The target was a globin from the tick Rhipicephalus sanguineus: MTPREKVAVRTVWSAFCKEHPDYGVLLFNAYFLKYPDNIKLFKHFKGKSLRTLSTDPEFSAHCSLVGEEITSIIEALDDVPRVLEILKKNALLHHRLRGVTPAHFTSFGQVVIDVLTANHEDLMTPATDNAWKKFFEDCGTVG

The starting design was a 69-residue minibinder: SNLARAATYLIFYLIFGYADTDDDDEALREIKEEIEYAAEKYGLSDDEVAELYRLAEEAYRKRRELRNQ

Co-folded model of the target and the binder:
Amino acid sequence: MTPREKVAVRTVWSAFCKEHPDYGVLLFNAYFLKYPDNIKLFKHFKGKSLRTLSTDPEFSAHCSLVGEEITSIIEALDDVPRVLEILKKNALLHHRLRGVTPAHFTSFGQVVIDVLTANHEDLMTPATDNAWKKFFEDCGTVG
Amino acid sequence: SNLARAATYLIFYLIFGYADTDDDDEALREIKEEIEYAAEKYGLSDDEVAELYRLAEEAYRKRRELRNQ
Repeated sequence: MTPREKVAVRTVWSAFCKEHPDYGVLLFNAYFLKYPDNIKLFKHFKGKSLRTLSTDPEFSAHCSLVGEEITSIIEALDDVPRVLEILKKNALLHHRLRGVTPAHFTSFGQVVIDVLTANHEDLMTPATDNAWKKFFEDCGTVG
Repeated sequence: SNLARAATYLIFYLIFGYADTDDDDEALREIKEEIEYAAEKYGLSDDEVAELYRLAEEAYRKRRELRNQ
């Protein structure tokens, strides 16, 4: 990513997080509204409806942790030492659940872009939209 | 860099699901398989793959040490 692309991604993300302190929860709600069958991929949430999850403190805590890690990734971007430290931390602390595929993650990235566009249309210029697509292409989510 | 892209993908791979206390040896095998996928997808060199393998192995060995304390 170019310096301008990094600034564009960080600017929109910062505005989004400032306006929506619960942004991790907001993004997963949007994700499960669009892909309701994907709830069953999460062991601790399997068999629950989105309505039930919306009041579940464990769901909110998980979504917030994912949101915070997304913020850390956006702050690091292509800074290899910083990205590798984030990877090491998450390999130390987390196990990925079985059944979640790259395709599910690709769908999540598309939802994030759609949410940013819906909430920050004036900031999501064609150049900024392309920067976000490049970011998620680097994450393997947009094809 | 391609290494940063692959590492970012692997971070998302790790965080997307809820954390679990599954078998650490199985978890290590699974992330190594995902490193191979990322290596092909992002065109990693053999040295870059080796670095990711070493990072994963170190992290999971440290995880086992912490679990046993």

The site was a largely helical, hydrophobic surface of the globin, including Val66, Ile70, Ile73, Leu87, Phe105 and Phe108, along with a loop carrying His94, His95 and Arg98. The binder laid its first helix along this surface, while its second and third helices supplied further contacts. Structures and outcomes alike came from computer prediction, with nothing measured in an assay. Each round modified the current lead, the best design up to that point. Throughout, replaced residues belong to the binder, and the partners they touch belong to the target.

Round 1 made the replacements I15V/A59V. Ile15, in the first helix, had rested against Val66, Glu69 and Asn90, and Ala59, in the third, against Ala91 and Leu92. Binding was predicted to improve, and the variant became the current lead. Val15 exchanged Asn90 for Leu65, while Val59 additionally reached Lys88. The larger side chain at 59 may have filled spare room, although either replacement could have been responsible.

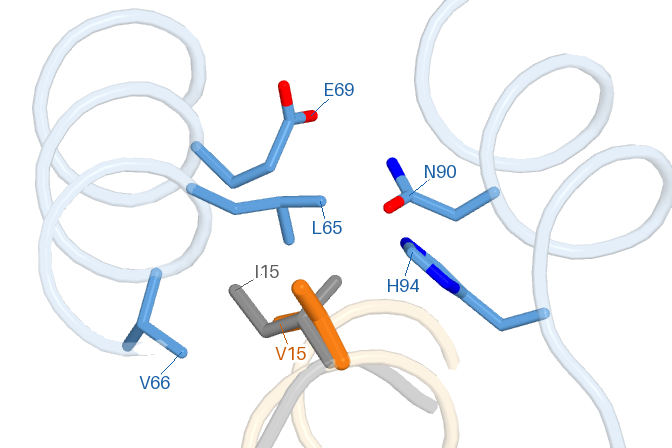
I15V beside target Leu65, Val66, Glu69 and Asn90, with the old side chain in gray, the new one in orange and target residues in blue. Dashes in these pictures mark polar contacts in a single prediction; some don't hold up in repeat predictions, and the text doesn't count them.

Round 2 tested Y42F/K62L. Tyr42, in the second helix, had touched Asp138 and hydrogen-bonded to the backbone of Asp138 and Gly140, while Lys62, in the third, lay against Leu92. For this variant, the interface was predicted to bind far worse. No reliable placement of the binder emerged. Phenylalanine lacks the hydroxyl of tyrosine and leucine the charge of lysine, but neither loss could be established as the cause.

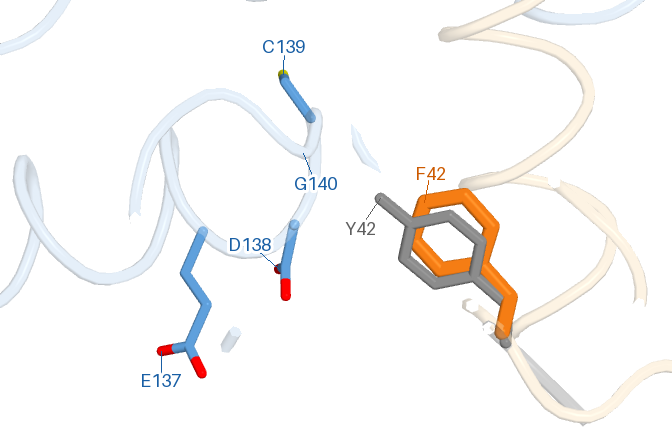
Y42F overlaid on the earlier pose, near target Asp138 and Gly140.

Round 3 introduced A7I/Y18L. Ala7, in the first helix, had only grazed Val83, Leu84 and Leu87, and Tyr18, in the following loop, had leaned on His62 and His94. Against the current lead, the predicted outcome was a large loss. The complex was too uncertain to inspect. Isoleucine may have crowded the helix face, or leucine may have been a poor substitute for a flat ring beside histidines.

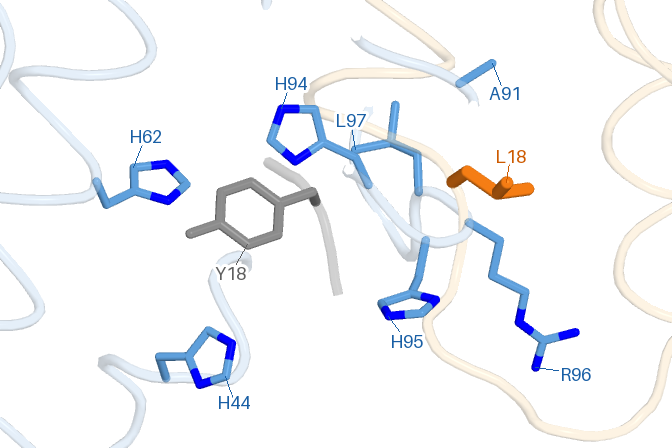
Y18L superimposed on the earlier pose, with target His62 and His94.

Round 4 combined Y42F/V59A. Tyr42 had bonded to the backbone of Asp138 and Gly140, and Val59 had contacted Lys88, Ala91 and Leu92. Binding was predicted to worsen sharply, with no dependable pose. Returning to alanine presumably surrendered packing at 59, though the simultaneous change at 42 left the cause open.

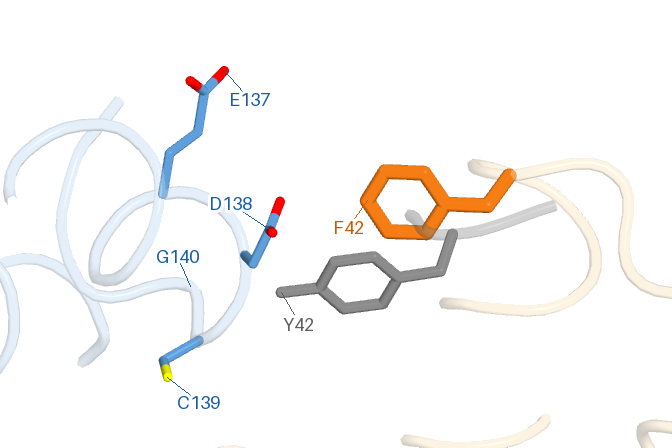
Y42F placed on the earlier pose, alongside target residues Glu137 through Gly140.

Round 5 brought together T8I/I31F/Y42F. Thr8, in the first helix, had touched Ile73, and Ile31, in the second, had no stable partner. Tyr42 still held its backbone hydrogen bonds. This variant was predicted to bind better and became the current lead. Ile8 reached Ile73, Leu77 and Val83, Phe31 settled against Leu87 and Ala91, and Phe42 stayed on Asp138. The binder's Gly17 also gained a backbone hydrogen bond with Leu97. Broader hydrophobic packing was a plausible explanation, and Y42F was evidently tolerable in this company.

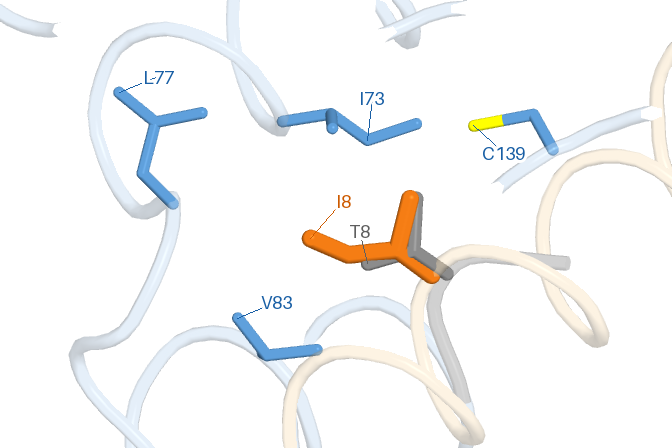
T8I among target Ile73, Leu77, Val83 and Cys139.

Round 6 examined V15P/Y18F/L55I. Val15 had contacted Val66 and Glu69, Tyr18 had contacted His62 and His94, and Leu55, in the third helix, had covered Leu87 and Lys88. The predicted result, relative to the current lead, was a loss. Pro15 now faced His94 and Leu97, Phe18 faced Arg96, and Ile55 traded Leu87 for Leu84. Proline cannot donate a backbone hydrogen bond, so it may have distorted the end of the first helix.

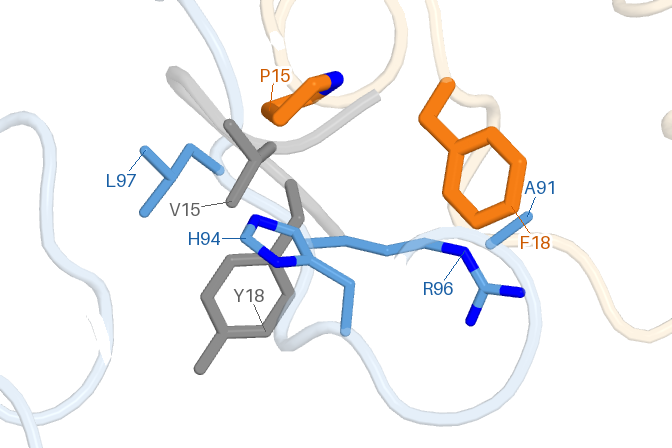
V15P/Y18F near target His94, Arg96 and Leu97, with the old binder overlaid on the new pose.

Round 7 made the replacements G17Q/E30Q/F31L/K41E. Gly17, in the loop, had paired with the backbone of Leu97. In the second helix, Glu30 had a hydrogen bond to His95 and a salt bridge to Arg98, Phe31 covered Leu87 and Ala91, and Lys41 bonded to the Gly140 backbone. Binding was expected to weaken greatly, and no trustworthy pose was found. Neutralizing Glu30 would remove its salt bridge, but that was only one of several possible causes.

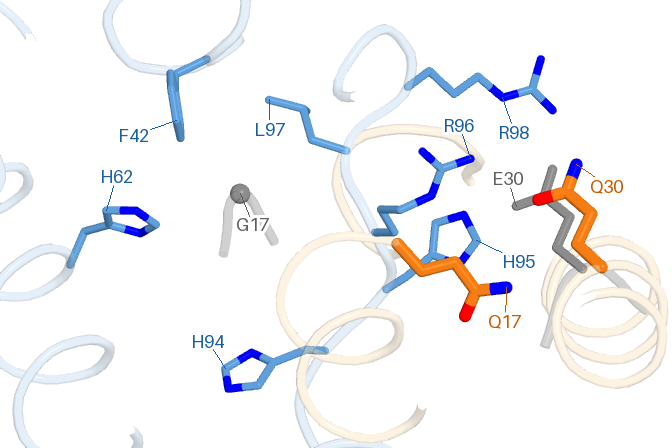
G17Q/E30Q overlaid on the earlier pose, near target His95, Leu97 and Arg98.

Round 8 tested G17R/Y18F, in the loop where Gly17 had bonded to Leu97 and Tyr18 had met His62 and His94. For this variant, the interface was predicted to bind about as well as before, and the current lead was retained. Arg17 lay against Pro102, and Phe18 kept His94. Apparently neither glycine at 17 nor the hydroxyl at 18 was indispensable.

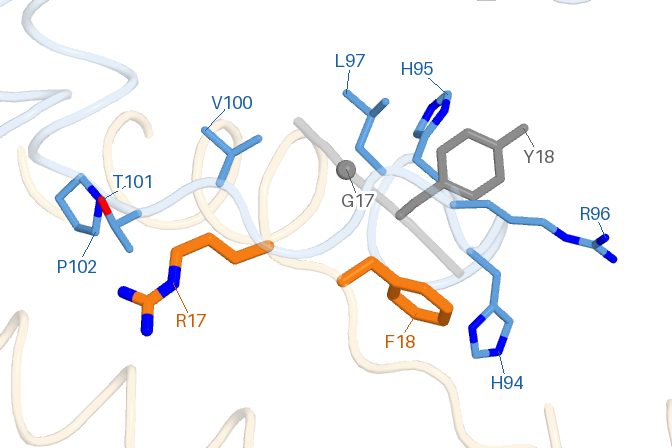
G17R/Y18F with target His94, Leu97 and Pro102, the old binder superimposed on the new pose.

Round 9 introduced E30F/F42P. Glu30 had engaged His95 and Arg98, and Phe42 had rested on Asp138. Compared with the current lead, the computed outcome was a heavy loss. The binder could not be placed with any certainty. Phenylalanine cannot form the salt bridge, and proline may have disrupted the second helix, so either could account for the result.

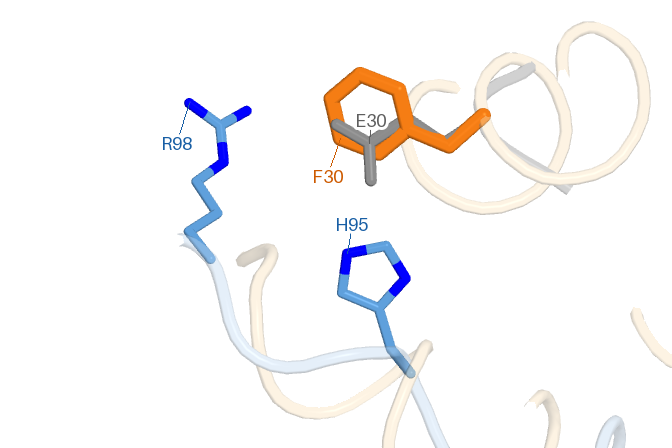
E30F laid over the earlier pose, beside target His95 and Arg98.

Round 10 paired A7F/I8T. Ala7 had brushed Val83, Leu84 and Leu87, while Ile8 had nestled against Ile73, Leu77 and Val83. Binding was predicted to worsen greatly. Phe7 made fuller contact with the residues that alanine had brushed, but Thr8 retained only Ile73, and the binder's Phe12, Leu55 and Val59 each lost contact. The ring may have wedged the surfaces apart, while the smaller, polar threonine probably covered its hydrophobic patch less well.

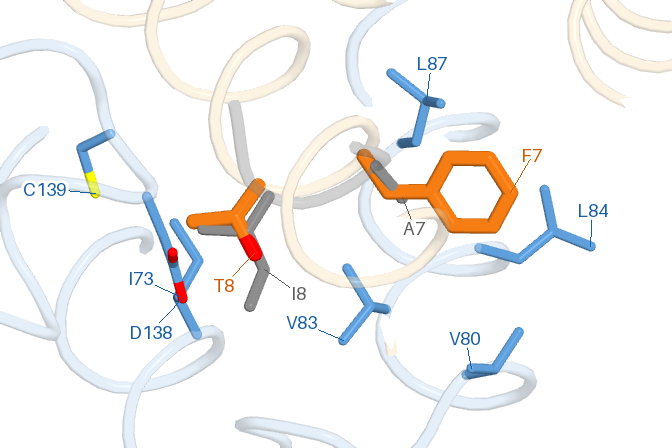
A7F/I8T facing target Ile73, Val83, Leu84 and Leu87.

Round 11 examined L28E/E51I. Neither Leu28, in the second helix, nor Glu51, in the third, had a persistent target contact. This variant was predicted to bind better and became the current lead. Glu28 remained free of the target, and Ile51 only skimmed Leu84. Elsewhere, the binder's Glu58 gained a salt bridge to Lys88, while Phe16 and Gly17 lost backbone hydrogen bonds. These contacts did not clearly explain the gain.

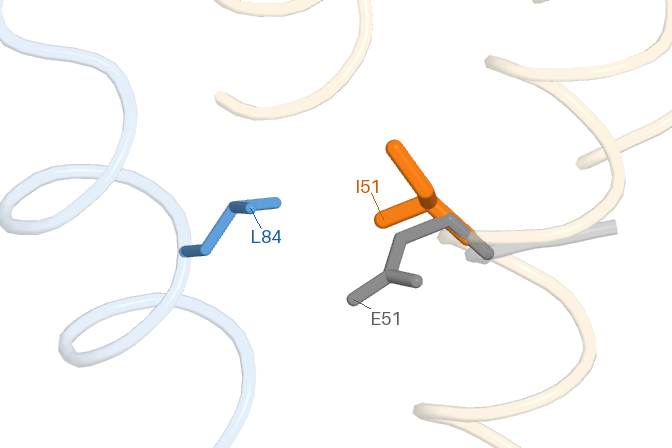
E51I next to target Leu84.

Round 12 combined Y9H/Y13A/F31Y. In the first helix, Tyr9 had touched Cys139 and Tyr13 had grazed Pro102, while Phe31 lay on Leu87 and Ala91. The predicted outcome was a wash, leaving the current lead in place. His9 hydrogen-bonded to the backbone of Asp138 and Cys139, Ala13 lightly touched Arg96, and Tyr31 kept Leu87. Polar contacts may have compensated for lost packing, and the ring at 13 appeared dispensable.

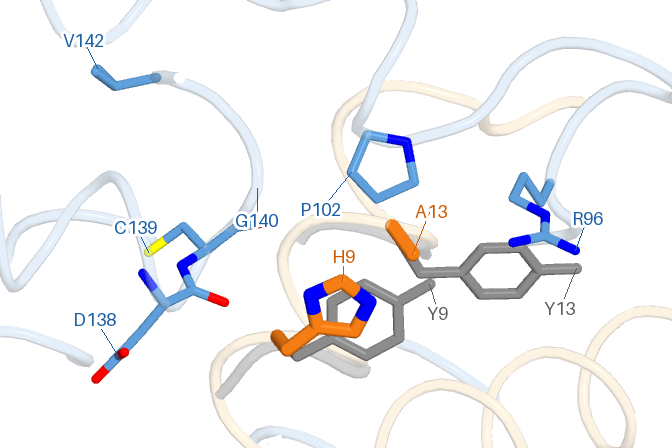
Y9H/Y13A near target Arg96, Pro102, Asp138 and Cys139.

Round 13 made the replacements Y37T/F42T in the second helix. Tyr37 had bonded to the Thr141 backbone, and Phe42 had touched Asp138. Binding was predicted to hold roughly steady, and the current lead stayed. Neither threonine kept a regular partner, although the binder's Phe16 and Gly17 regained their backbone hydrogen bonds. Contacts between the second helix and the target's C-terminal end seemed to be minor or replaceable.

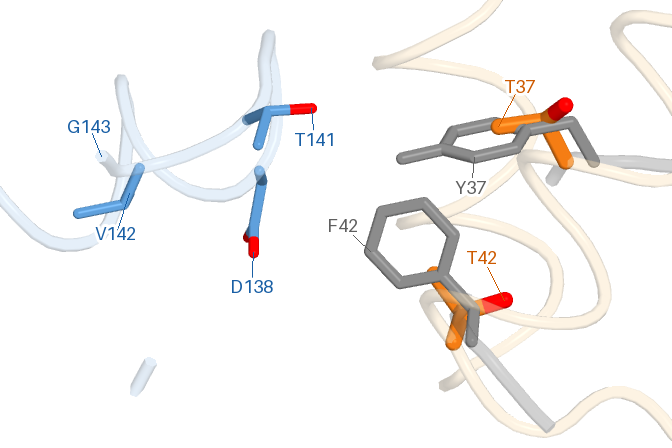
Y37T/F42T beside target Asp138, Thr141, Val142 and Gly143.

Round 14 tested F12V/A27V. Phe12, in the first helix, had sat among Ile70, Ile73, Phe105, Phe135 and Cys139, whereas Ala27, in the second, had no lasting contact. For this variant, the interface was predicted to bind far worse. No credible pose resulted. Valine would probably leave much of the hydrophobic pocket around position 12 empty, although an effect from A27V could not be excluded.

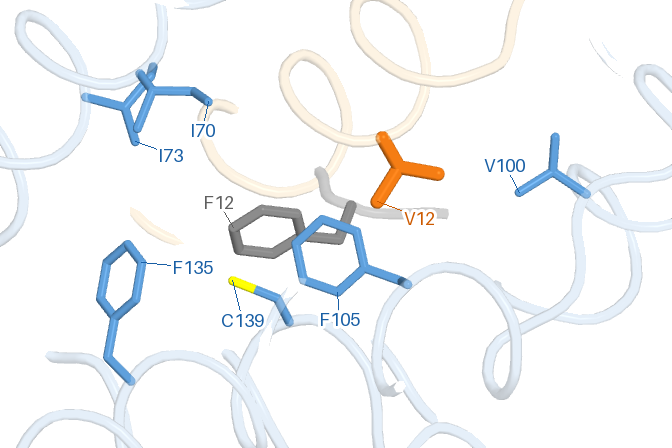
F12V with target Ile70, Ile73, Phe105, Phe135 and Cys139.

Round 15 introduced F16R/E34W/V59Y. Phe16, at the end of the first helix, had contacted Phe28, Val66, Phe105 and Phe108. Glu34, in the second, had no stable partner, and Val59 lay against Lys88, Ala91 and Leu92. Set against the current lead, the predicted outcome was a large loss. The binder's position was left unresolved. Burying a charge among hydrophobic side chains is costly, making Arg16 a likely contributor, but the bulky Trp34 or Tyr59 may also have interfered.

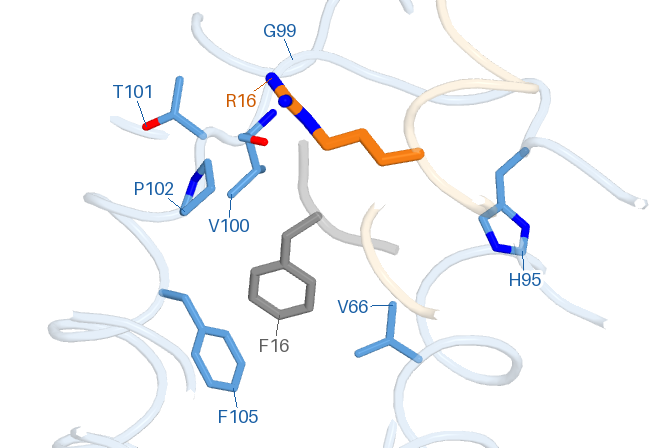
F16R overlaid on the earlier pose, near target Val66, Val100 and Phe105.

Round 16 paired F12Y/R63Q. Phe12 had occupied its hydrophobic pocket, and Arg63, in the third helix, had touched Leu92 and bonded to the backbone of Ala91 and Leu92. Binding was predicted to deteriorate sharply. Tyr12 kept Ile73 and Cys139 but exchanged Ile70, Phe105 and Phe135 for Phe136 and Thr141. Gln63 rested on His95 without the backbone bonds. The pocket may have been unable to accommodate a hydroxyl, and the lost arginine bonds could have added to the cost.

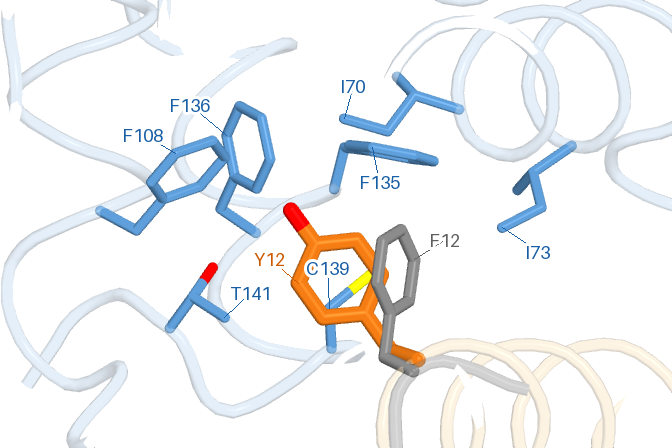
F12Y among target Ile70, Ile73, Phe135, Phe136, Cys139 and Thr141.

Round 17 brought together T21V/D24L/A39G/K62L. Thr21, in the loop, and Asp24 and Ala39, in the second helix, had no consistent partners, while Lys62 touched Leu92. This variant was predicted to bind better and became the current lead. Val21 reached His95, Leu62 stayed on Leu92, and Leu24 and Gly39 remained uninvolved. The binder's Ala27 and Glu30 also gained contacts with His95, and Gly17 recovered its bond to Leu97. A closer fit around the target's loop may have explained the gain. K62L had appeared in the large predicted loss of round 2, illustrating how little a combined result says about one replacement.

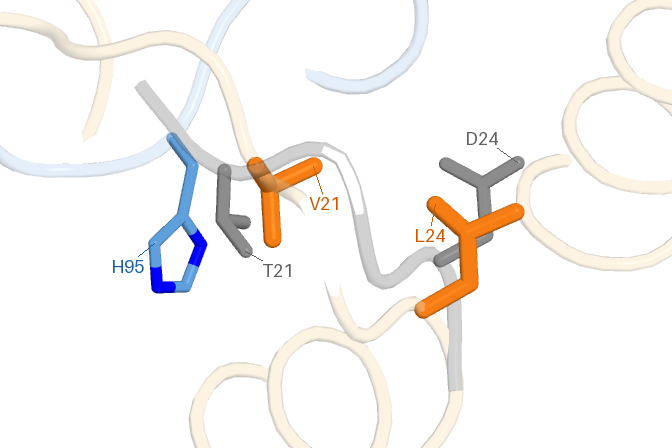
T21V/D24L in the vicinity of target His95.

Round 18 examined S1A/I8A/K41E. The N-terminal Ser1 had grazed Asp78 and Val80, Ile8 had covered Ile73, Leu77 and Val83, and Lys41 had brushed Glu137 and Asp138. The predicted outcome, relative to the current lead, was a loss. Ala1 and Glu41 made only faint contacts, with Asp78 and Val142 respectively. Ala8 scarcely reached Ile73, Val83 and Cys139, and the binder's Phe12 slipped from Ile73 and Phe135. Reduced packing at 8 would fit round 10 as well, though Glu41 might also have been repelled by the nearby acidic residues.

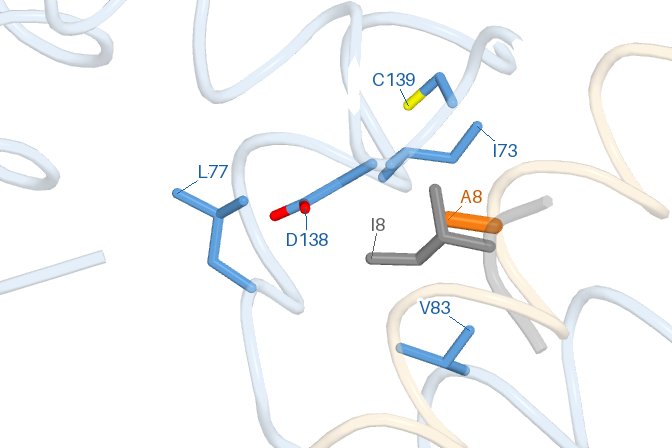
I8A facing target Ile73, Leu77, Val83 and Cys139.

Round 19 combined G17T/Y18H/E34W/F42Y. Gly17 had bonded to Leu97, Tyr18 had leaned on His62 and His94, Glu34 had skimmed Arg96, and Phe42 had touched Asp138. Binding was predicted to worsen greatly. Thr17 met Val100 in place of the backbone bond, His18 packed and hydrogen-bonded with His94, Trp34 found no regular partner, and Tyr42 bonded to the Asp138 backbone. Since round 8 had tolerated losing the Leu97 bond and the His62 contact, the contacts did not account for so large a decline.

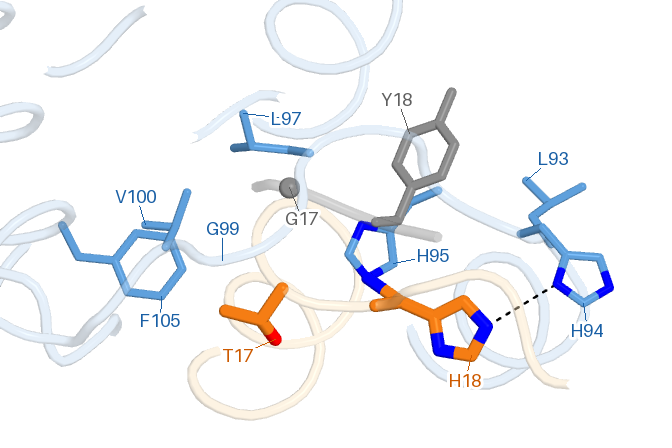
G17T/Y18H near target His94, Leu97 and Val100, with the old binder overlaid on the new pose.

The best design overall came from round 17 and carried the replacements of rounds 1, 5, 11 and 17. It was predicted to bind far better than the starting design, with a confidently modelled interface.

Its sequence was: SNLARAAIYLIFYLVFGYADVDDLDEAEREFKEEIEYAGEKFGLSDDEVAILYRLAEEVYRLRRELRNQ

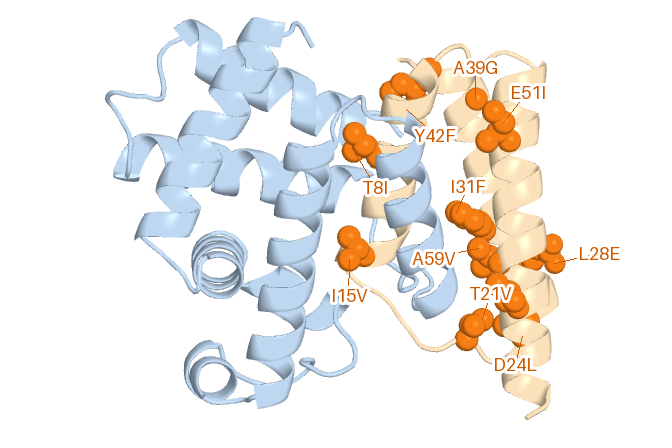
The final complex, with the target in pale blue, the binder in pale orange and side chains that differ from the start as orange spheres.

For this target, the predictions favored a hydrophobic first helix as the core of the interface. The binder's Phe12 filled the pocket around Ile70, Ile73, Phe105 and Phe135, and its Phe16 lay among Phe28, Phe105 and Phe108. Beside these rings, the preferred designs had a small alanine at 7, isoleucine at 8 against Ile73, Leu77 and Val83, and valine at 15 against Val66 and Glu69. The binder's Leu10, Ile11 and Leu14 extended this face but were never varied.

Around that core, the predictions favored phenylalanine or tyrosine at binder positions 18 and 31, and valine at 59 against Lys88, Ala91 and Leu92. They also favored keeping Glu30 to engage the target's His95 and Arg98, and Arg63 to bond to the backbone near Ala91. Binder positions 9, 13 and 37 appeared more permissive, while results at 17 and 42 varied with the residue and its accompanying changes.

The changes to avoid, by the same predictions, were a smaller or more polar side chain at 8 or 12, a charge at 16, added bulk at 7, loss of the acid at 30, and proline in the contacting helices. Because every round changed several residues together, each of these preferences remained an inference.